# Designing a minibinder against an AP complex mu/sigma subunit domain

The target is an AP complex mu/sigma subunit domain-containing protein from Panpulmonata.

Target sequence: MVLLFMITSSQNGLPYTLFFKYFHNDCKLETDSESDDDFRKKRKEKMKRVEEMLYSIYQFSITTNPRNAEADIQMLNGDVPVPELNMGHFKLYKNDPFDQDMHVIWTSVCGVILSFVCYSHENRIQAQSVLCLLVRQLFQRNILQPLEILAKPDKVYLLVTKFVPDGIIVFMNNRLIRQLERESDALFKAGTN

Starting minibinder: NFDIEEILEKNFKRIKKLLEKGDSSEALAFADTLMDNYGDDEYAKEYLDELMDELEEIIEEEE

A model of the two together, with the target as the first chain:
Amino acid sequence: MVLLFMITSSQNGLPYTLFFKYFHNDCKLETDSESDDDFRKKRKEKMKRVEEMLYSIYQFSITTNPRNAEADIQMLNGDVPVPELNMGHFKLYKNDPFDQDMHVIWTSVCGVILSFVCYSHENRIQAQSVLCLLVRQLFQRNILQPLEILAKPDKVYLLVTKFVPDGIIVFMNNRLIRQLERESDALFKAGTN
Amino acid sequence: NFDIEEILEKNFKRIKKLLEKGDSSEALAFADTLMDNYGDDEYAKEYLDELMDELEEIIEEEE
Repeated sequence: MVLLFMITSSQNGLPYTLFFKYFHNDCKLETDSESDDDFRKKRKEKMKRVEEMLYSIYQFSITTNPRNAEADIQMLNGDVPVPELNMGHFKLYKNDPFDQDMHVIWTSVCGVILSFVCYSHENRIQAQSVLCLLVRQLFQRNILQPLEILAKPDKVYLLVTKFVPDGIIVFMNNRLIRQLERESDALFKAGTN
Repeated sequence: NFDIEEILEKNFKRIKKLLEKGDSSEALAFADTLMDNYGDDEYAKEYLDELMDELEEIIEEEE
């Protein structure tokens, strides 16, 4: 199960999260006096702690294994077997920043990083596959660019909730993928009419 | 060319369409996600707060 989804830009040498969505609340309001604004601030602060650690891991990855952006783009455009995208994972320990141990699964292309914060028992291989699928879905619709992500949170939201309903990761066969693609396109069309 | 007002207006139209289809749970979830992402901007927060009040009224009338 996924707690948090993030899209983070690294293109300007500093991390900037373009979009994030919590699927669940990781903490409950402890008193009746705690406001919704206080809760949102806590969620954003925890997200920014993850962003900091993610960016550090990402920077180390690209320093040790530089990527060819043109080759990655050709792979996303082509029909050839997809080589491994730049990807990784790392552990979050209890209280840094969530109330339990978590795992971060991430992938990147062209300085844009997609990530899941998953509960400890999630299938990481399936979560990684769904991340790669989301990269392709955003790329195919010309949304995988920082300004487009910021301008089109509705399209990002609809894709994420279609492919990761309620934070649930399932096995994706080709038939299911094509069905979700058709359903997503129908939702986008309804929004633009 | 980045205009928060234009983005919010477009996204609010989609939220209202979700409510018209009877998908009030999804409309509220999307509005909550917009609040998380844009709620630091004082103008955007005021606009989003007005939208949330409108959504709650529509949901109450349906029930």

All structures and outcomes here are computed predictions, and none has been checked by experiment.

## The helices facing the target's Tyr157 and Phe20

What happens when L18Y puts an aromatic ring on the binder's first helix? The design scores above the starting sequence. The binder's Leu18 has no lasting contact with the target, whereas tyrosine just reaches the target's Tyr157 and Leu158, and the binder's Lys17 now rests against the target's Ala190. The longer side chain may cover the edge of this nonpolar patch. L18Y is kept, and this design becomes the parent for the next trial.

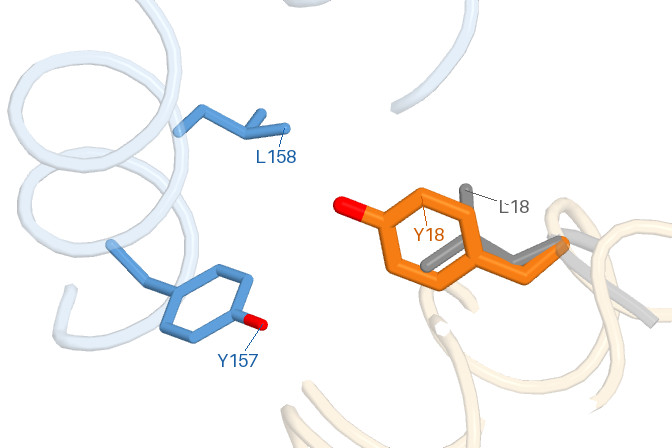
L18Y beside the target's Tyr157 and Leu158, with the old side chain in gray, the new one in orange and target residues in blue. In every panel, a dashed line is a polar contact in that particular model; a bond that most other predictions lack is treated as absent in the text.

Can the second helix spare a methyl group, as in A27G? The change is computed to be unfavorable. Neither alanine nor glycine holds a contact with the target, so the interface offers little explanation. Glycine makes a backbone more flexible and may destabilize the helix.

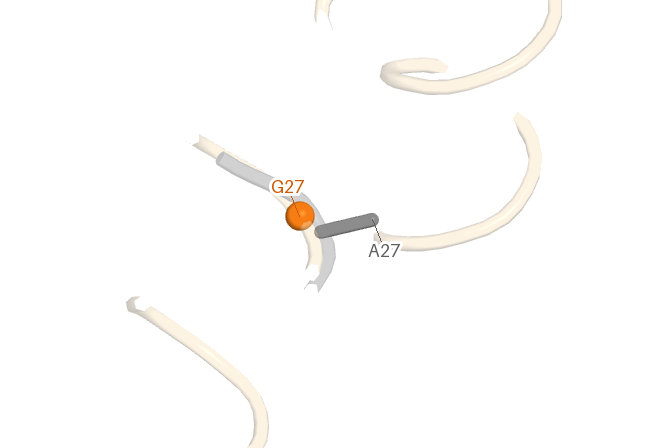
A27G, with no target residue close enough to be drawn.

What about lengthening an amide on that helix with N37Q? This is predicted to weaken binding. The binder's Asn37 lies against the target's Phe19 and Phe20 and hydrogen-bonds to the Phe20 backbone. Glutamine keeps the Phe20 contacts and adds hydrogen bonds, including to the backbone of the target's Thr17 and Leu18, but leaves Phe19. The binder's Ile7 and Lys17 also lose the target's Ala151 and Ala190, respectively. Extra hydrogen bonds may not repay a poorer overall fit.

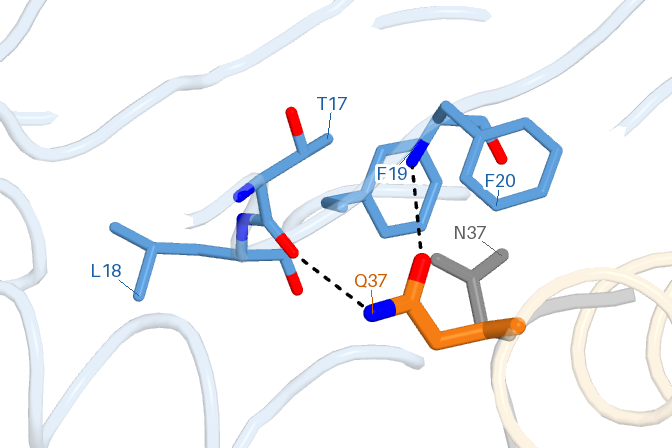
N37Q with the target's Thr17, Leu18, Phe19 and Phe20.

Can leucine stand in for an aromatic ring in F30L? The modelled interaction gets weaker. The binder's Phe30 spans the target's Pro153, Asp154 and Tyr157. Leucine misses Pro153, and the binder's Glu26 stops packing against Tyr157. A broad, flat ring seems to cover this surface better than a smaller, branched group.

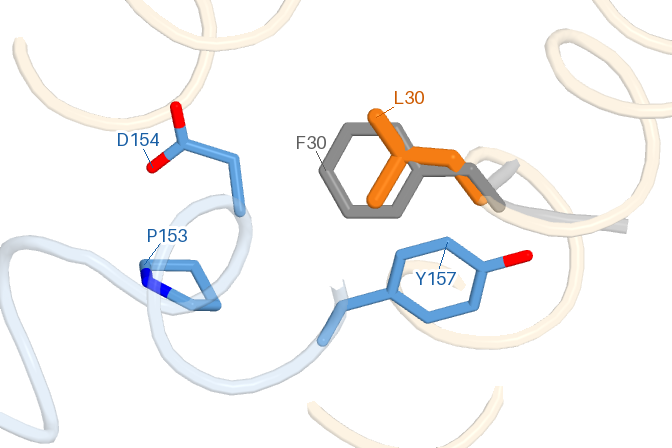
F30L with the target's Pro153, Asp154 and Tyr157.

What if the same position takes a positive charge, with F30R? This also scores below the parent. Arginine might be expected to pair with the target's Asp154, yet it touches only Tyr157. The binder's Arg14 and Lys17 also lose their backbone hydrogen bonds to the target's Leu187 and Ala190. Both replacements give up Pro153, which suggests that the reach and shape of phenylalanine matter.

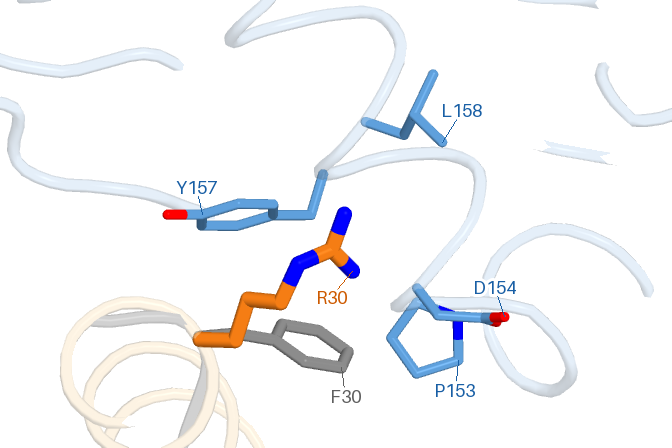
F30R with the target's Pro153, Asp154, Tyr157 and Leu158.

## Charged side chains along the interface

How does the binder fare when D36Q replaces an acid with a neutral amide? The change is expected to reduce affinity. The binder's Asp36 sits against the target's Phe20 and forms salt bridges with its Arg40 and Arg43. Glutamine still touches these residues and bonds to the Arg40 backbone, but cannot offset the arginines' charge. The backbone of the binder's Asp32 also loses its hydrogen bond to Arg40.

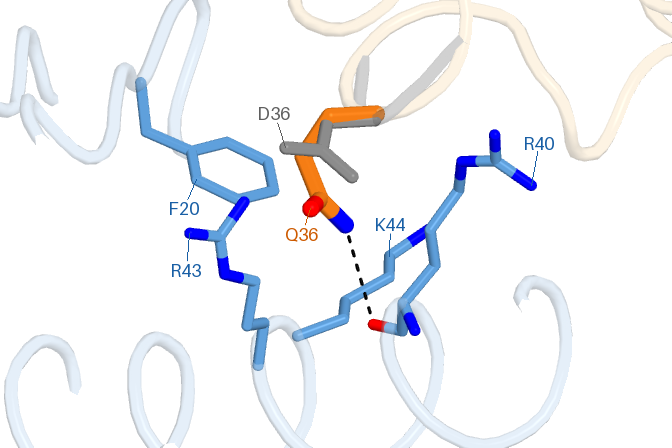
D36Q with the target's Phe20, Arg40, Arg43 and Lys44.

What does reversing a charge with E26K do? It is computed to be unfavorable. The binder's Glu26 lies against the target's Tyr157 and hydrogen-bonds to it, while lysine only grazes that residue. A carboxylate is a good acceptor for a tyrosine hydroxyl, and lysine's ammonium group cannot play that part.

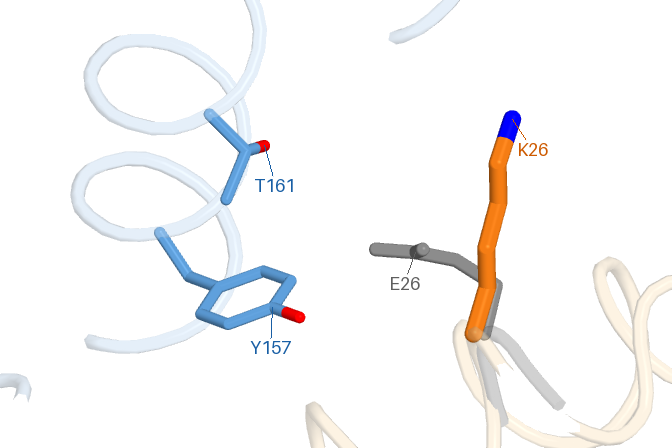
E26K with the target's Tyr157 and Thr161.

Suppose the charge stays and only the length grows, as in D36E? The design scores below the parent. Glutamate keeps the contact with the target's Phe20 and the salt bridge to Arg43, but merely packs against Arg40. As with glutamine, the backbone hydrogen bond from the binder's Asp32 to Arg40 disappears. Both longer residues disturb this cluster, so charge alone is probably not enough.

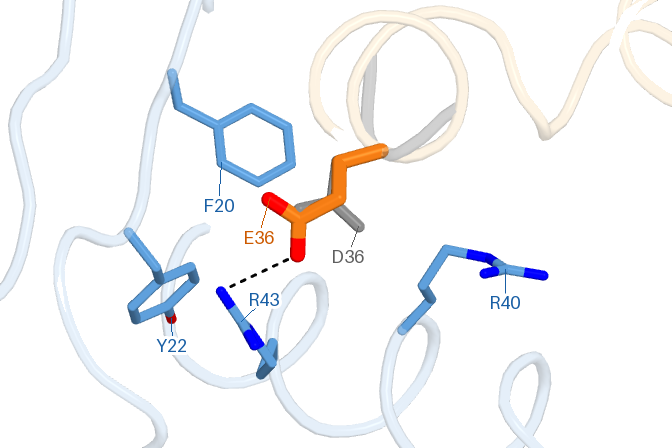
D36E with the target's Phe20, Tyr22, Arg40 and Arg43.

Does K17M, which takes a charge off the first helix, make a difference? Predicted binding is about the same, and the parent stays. The binder's Lys17 touches the target's Ala190 and hydrogen-bonds to its backbone. Methionine keeps only the packing, which suggests that this hydrogen bond contributes little.

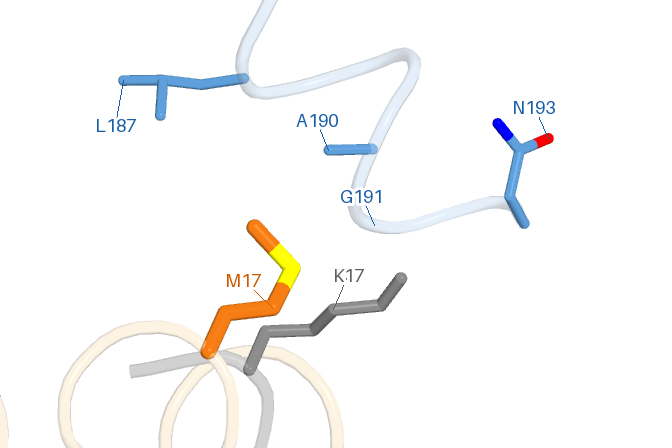
K17M with the target's Leu187, Ala190, Gly191 and Asn193.

And if K45T takes a charge off the third helix? The modelled interaction gets much weaker. The binder's Lys45 forms a salt bridge with the target's Asp37, whereas short, neutral threonine makes no lasting contact. Farther away, the binder's Arg14 loses its bond to the target's Leu187 backbone, and Lys17 comes off Ala190. The salt bridge may help hold the whole binder in position, and threonine is also less suited to a helix.

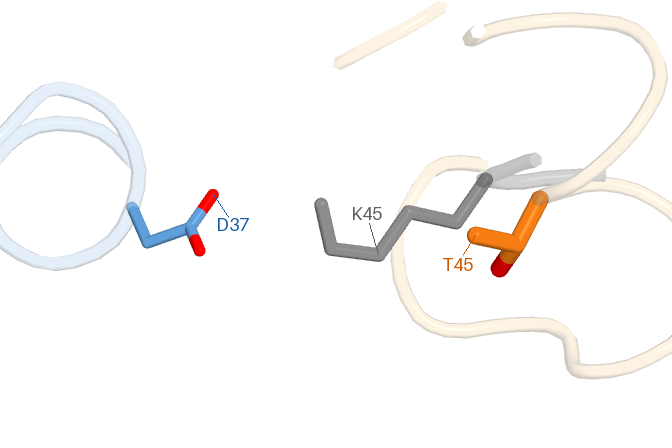
K45T with the target's Asp37.

Could a small hydroxyl group serve at position 26, with E26S? The change is predicted to weaken binding. Serine can form hydrogen bonds, but here it only brushes the target's Tyr157, losing glutamate's bond and packing. With lysine also scoring lower, the position appears to need both reach and a hydrogen-bond acceptor.

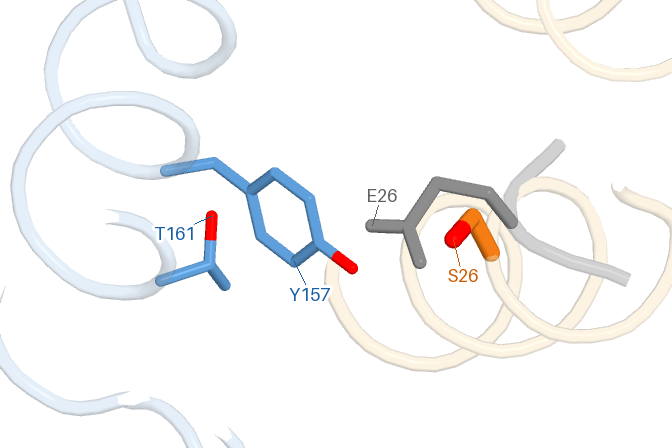
E26S with the target's Tyr157 and Thr161.

## The first helix near the target's Pro153

What follows when I7K puts a charge in place of a branched hydrocarbon? It is expected to reduce affinity. The binder's Ile7 nestles against the target's Ala151 and Pro153, and lysine retains only Ala151. The binder's Phe2 also leaves the target's Leu150, while Asn11 and Lys17 lose hydrogen bonds to the target backbone. A flexible, charged residue is probably a poor match for this nonpolar spot.

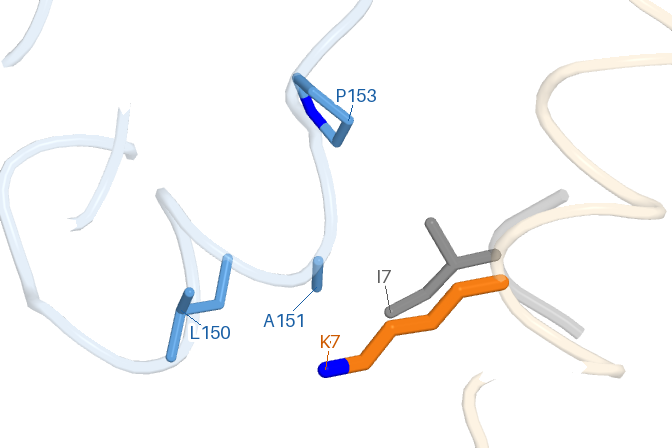
I7K with the target's Leu150, Ala151 and Pro153.

One turn along, what comes of exchanging a polar side chain for a nonpolar one with N11V? This is predicted to strengthen binding. The binder's Asn11 touches the target's Pro153 and hydrogen-bonds to the Asp154 backbone. Valine has no persistent target contact, and the binder's Lys17 loses its bond to Ala190, so the contacts do not explain the gain. Perhaps valine packs better within the binder, or avoids the cost of stripping water from an amide. N11V joins L18Y in the new parent.

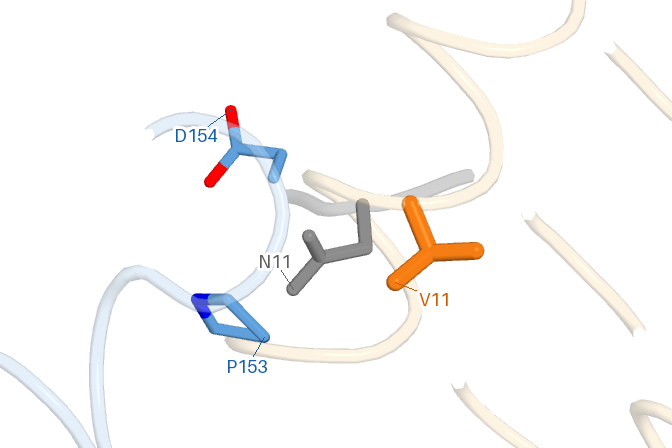
N11V with the target's Pro153 and Asp154.

## The second helix and the binder's loops

With Val11 in place, how does N37Q fare? It scores far below the parent. Glutamine again keeps the target's Phe20 and loses Phe19. The binder's Val11 and Phe30 gain contact with the target's Pro153, but Arg14 leaves Leu158, and Phe30 and Tyr38 lose their hydrogen bonds with Tyr157 and Leu150. These scattered effects suggest that the longer amide shifts how the binder sits.

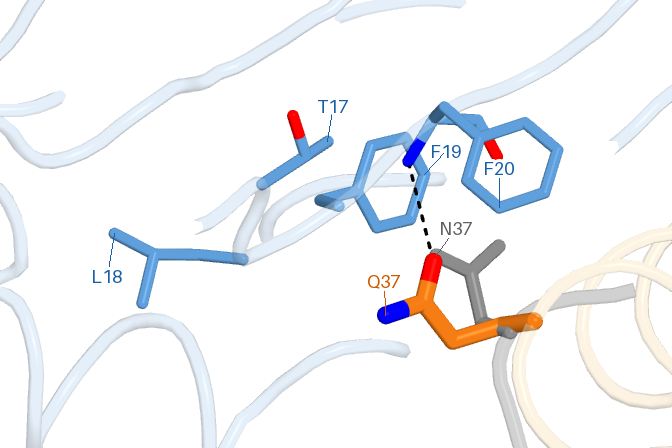
N37Q in the Val11 parent, with the target's Thr17, Leu18, Phe19 and Phe20.

How about D36E in this same parent? It is computed to be strongly unfavorable. Glutamate again bridges to the target's Arg43 but not to Arg40. This time the binder's Asp32 loses its salt bridges to these arginines as well as its backbone hydrogen bond, and the binder's Lys45 ends up near the like charge of Arg40. A single extra methylene appears enough to upset the whole charged network.

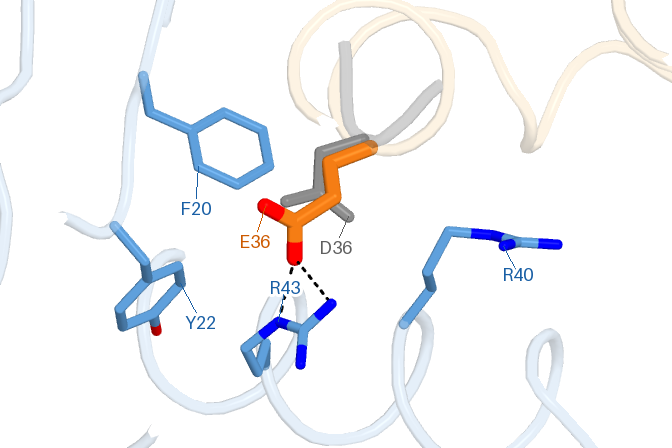
D36E in the Val11 parent, with the target's Phe20, Tyr22, Arg40 and Arg43.

What does N1S do at the binder's amino terminus? The modelled interaction is essentially unchanged, and the change is not kept. Asn1 has no lasting target contact, and serine only skims the target's Ala151. Swapping small polar residues at a chain end plausibly matters little.

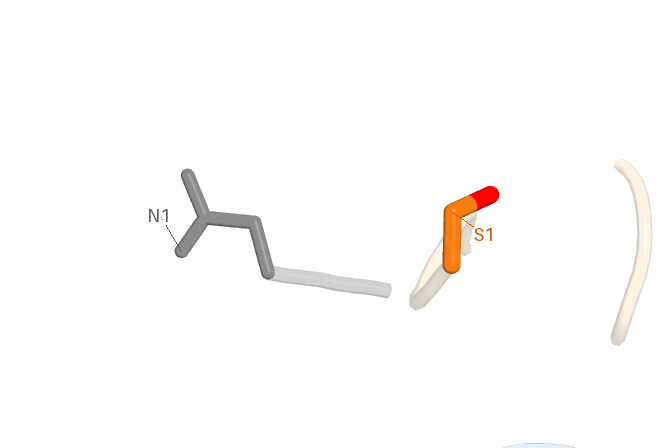
N1S, with the old binder laid onto the new pose and no target residue close enough to be drawn.

Does A27G behave differently alongside Val11? Once more it is expected to reduce affinity. Neither residue engages the target, and contacts elsewhere are unchanged. The same result in both parents fits the idea that alanine supports the helix carrying much of the interface.

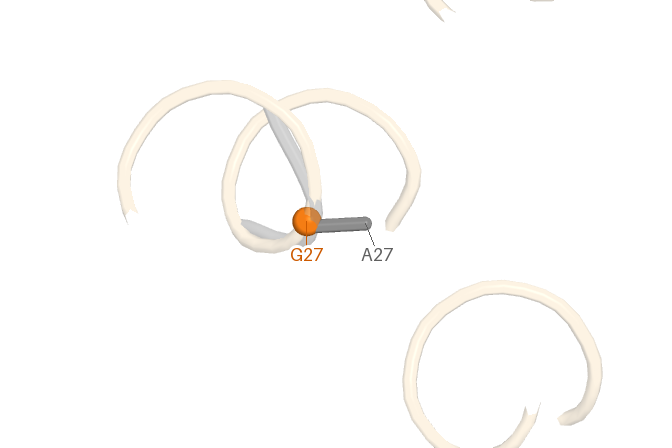
A27G in the Val11 parent, with no target residue close enough to be drawn.

What happens when D40N keeps a loop residue's shape but removes its charge? Binding is predicted to weaken sharply. The binder's Asp40 forms a salt bridge with the target's Lys44, which asparagine scarcely touches. The binder's Leu34 also loses contact with the target's Pro153. Since the two side chains are nearly the same size, the negative charge is the likely reason aspartate is preferred.

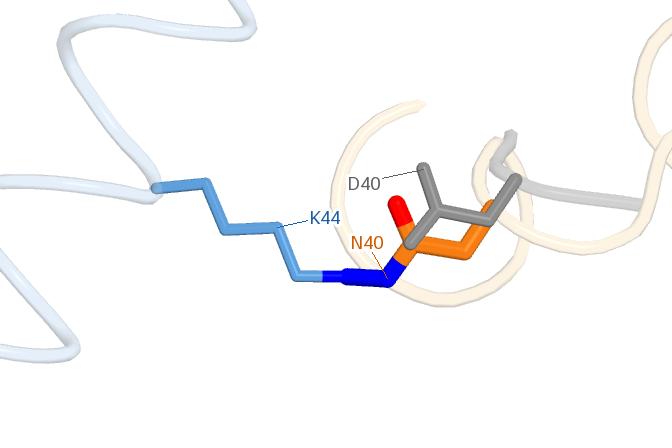
D40N with the target's Lys44.

## What the target wants from a binder

The best design carries N11V+L18Y. It scores far above the starting sequence, and its interface is predicted with confidence.

Final minibinder: NFDIEEILEKVFKRIKKYLEKGDSSEALAFADTLMDNYGDDEYAKEYLDELMDELEEIIEEEE

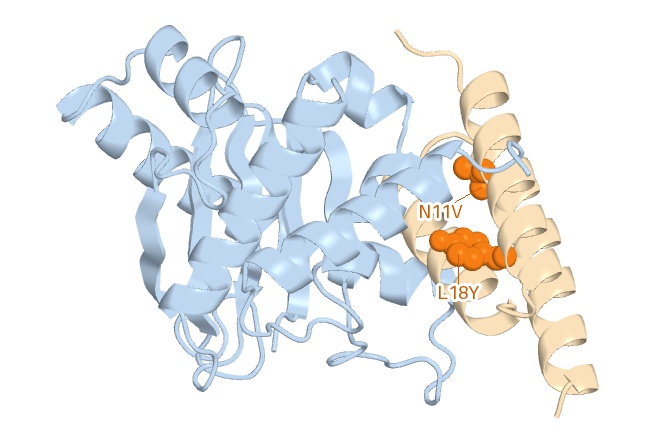
The whole final complex, with the target in pale blue, the binder in pale orange and the side chains that differ from the start as orange spheres.

The predictions favor complementary charges along the target's helix from Asp37 to Lys44. The binder's Lys45 pairs with the target's Asp37, its Asp40 with Lys44, and its Asp32 and Asp36 with Arg40 and Arg43. Short side chains are preferred at binder positions 36 and 37: aspartate for the arginines, and asparagine for the strand bearing the target's Phe19 and Phe20.

Around the target's Pro153 and Tyr157, the predictions favor a nonpolar isoleucine at binder position 7, an aromatic ring at 30 and a long hydrogen-bond acceptor, glutamate, at 26. Tyrosine at 18 and valine at 11 both help despite little or no direct contact. The binder's Arg14, Thr33, Leu34, Met35 and Tyr38 also contact the target, though no trial tests them, while positions 1 and 17 tolerate the changes tried.

The predictions argue against neutralizing the salt-bridging residues, lengthening positions 36 or 37, placing a positive charge at 7, 26 or 30, shrinking 26 or 30, and putting glycine at 27 in the second helix.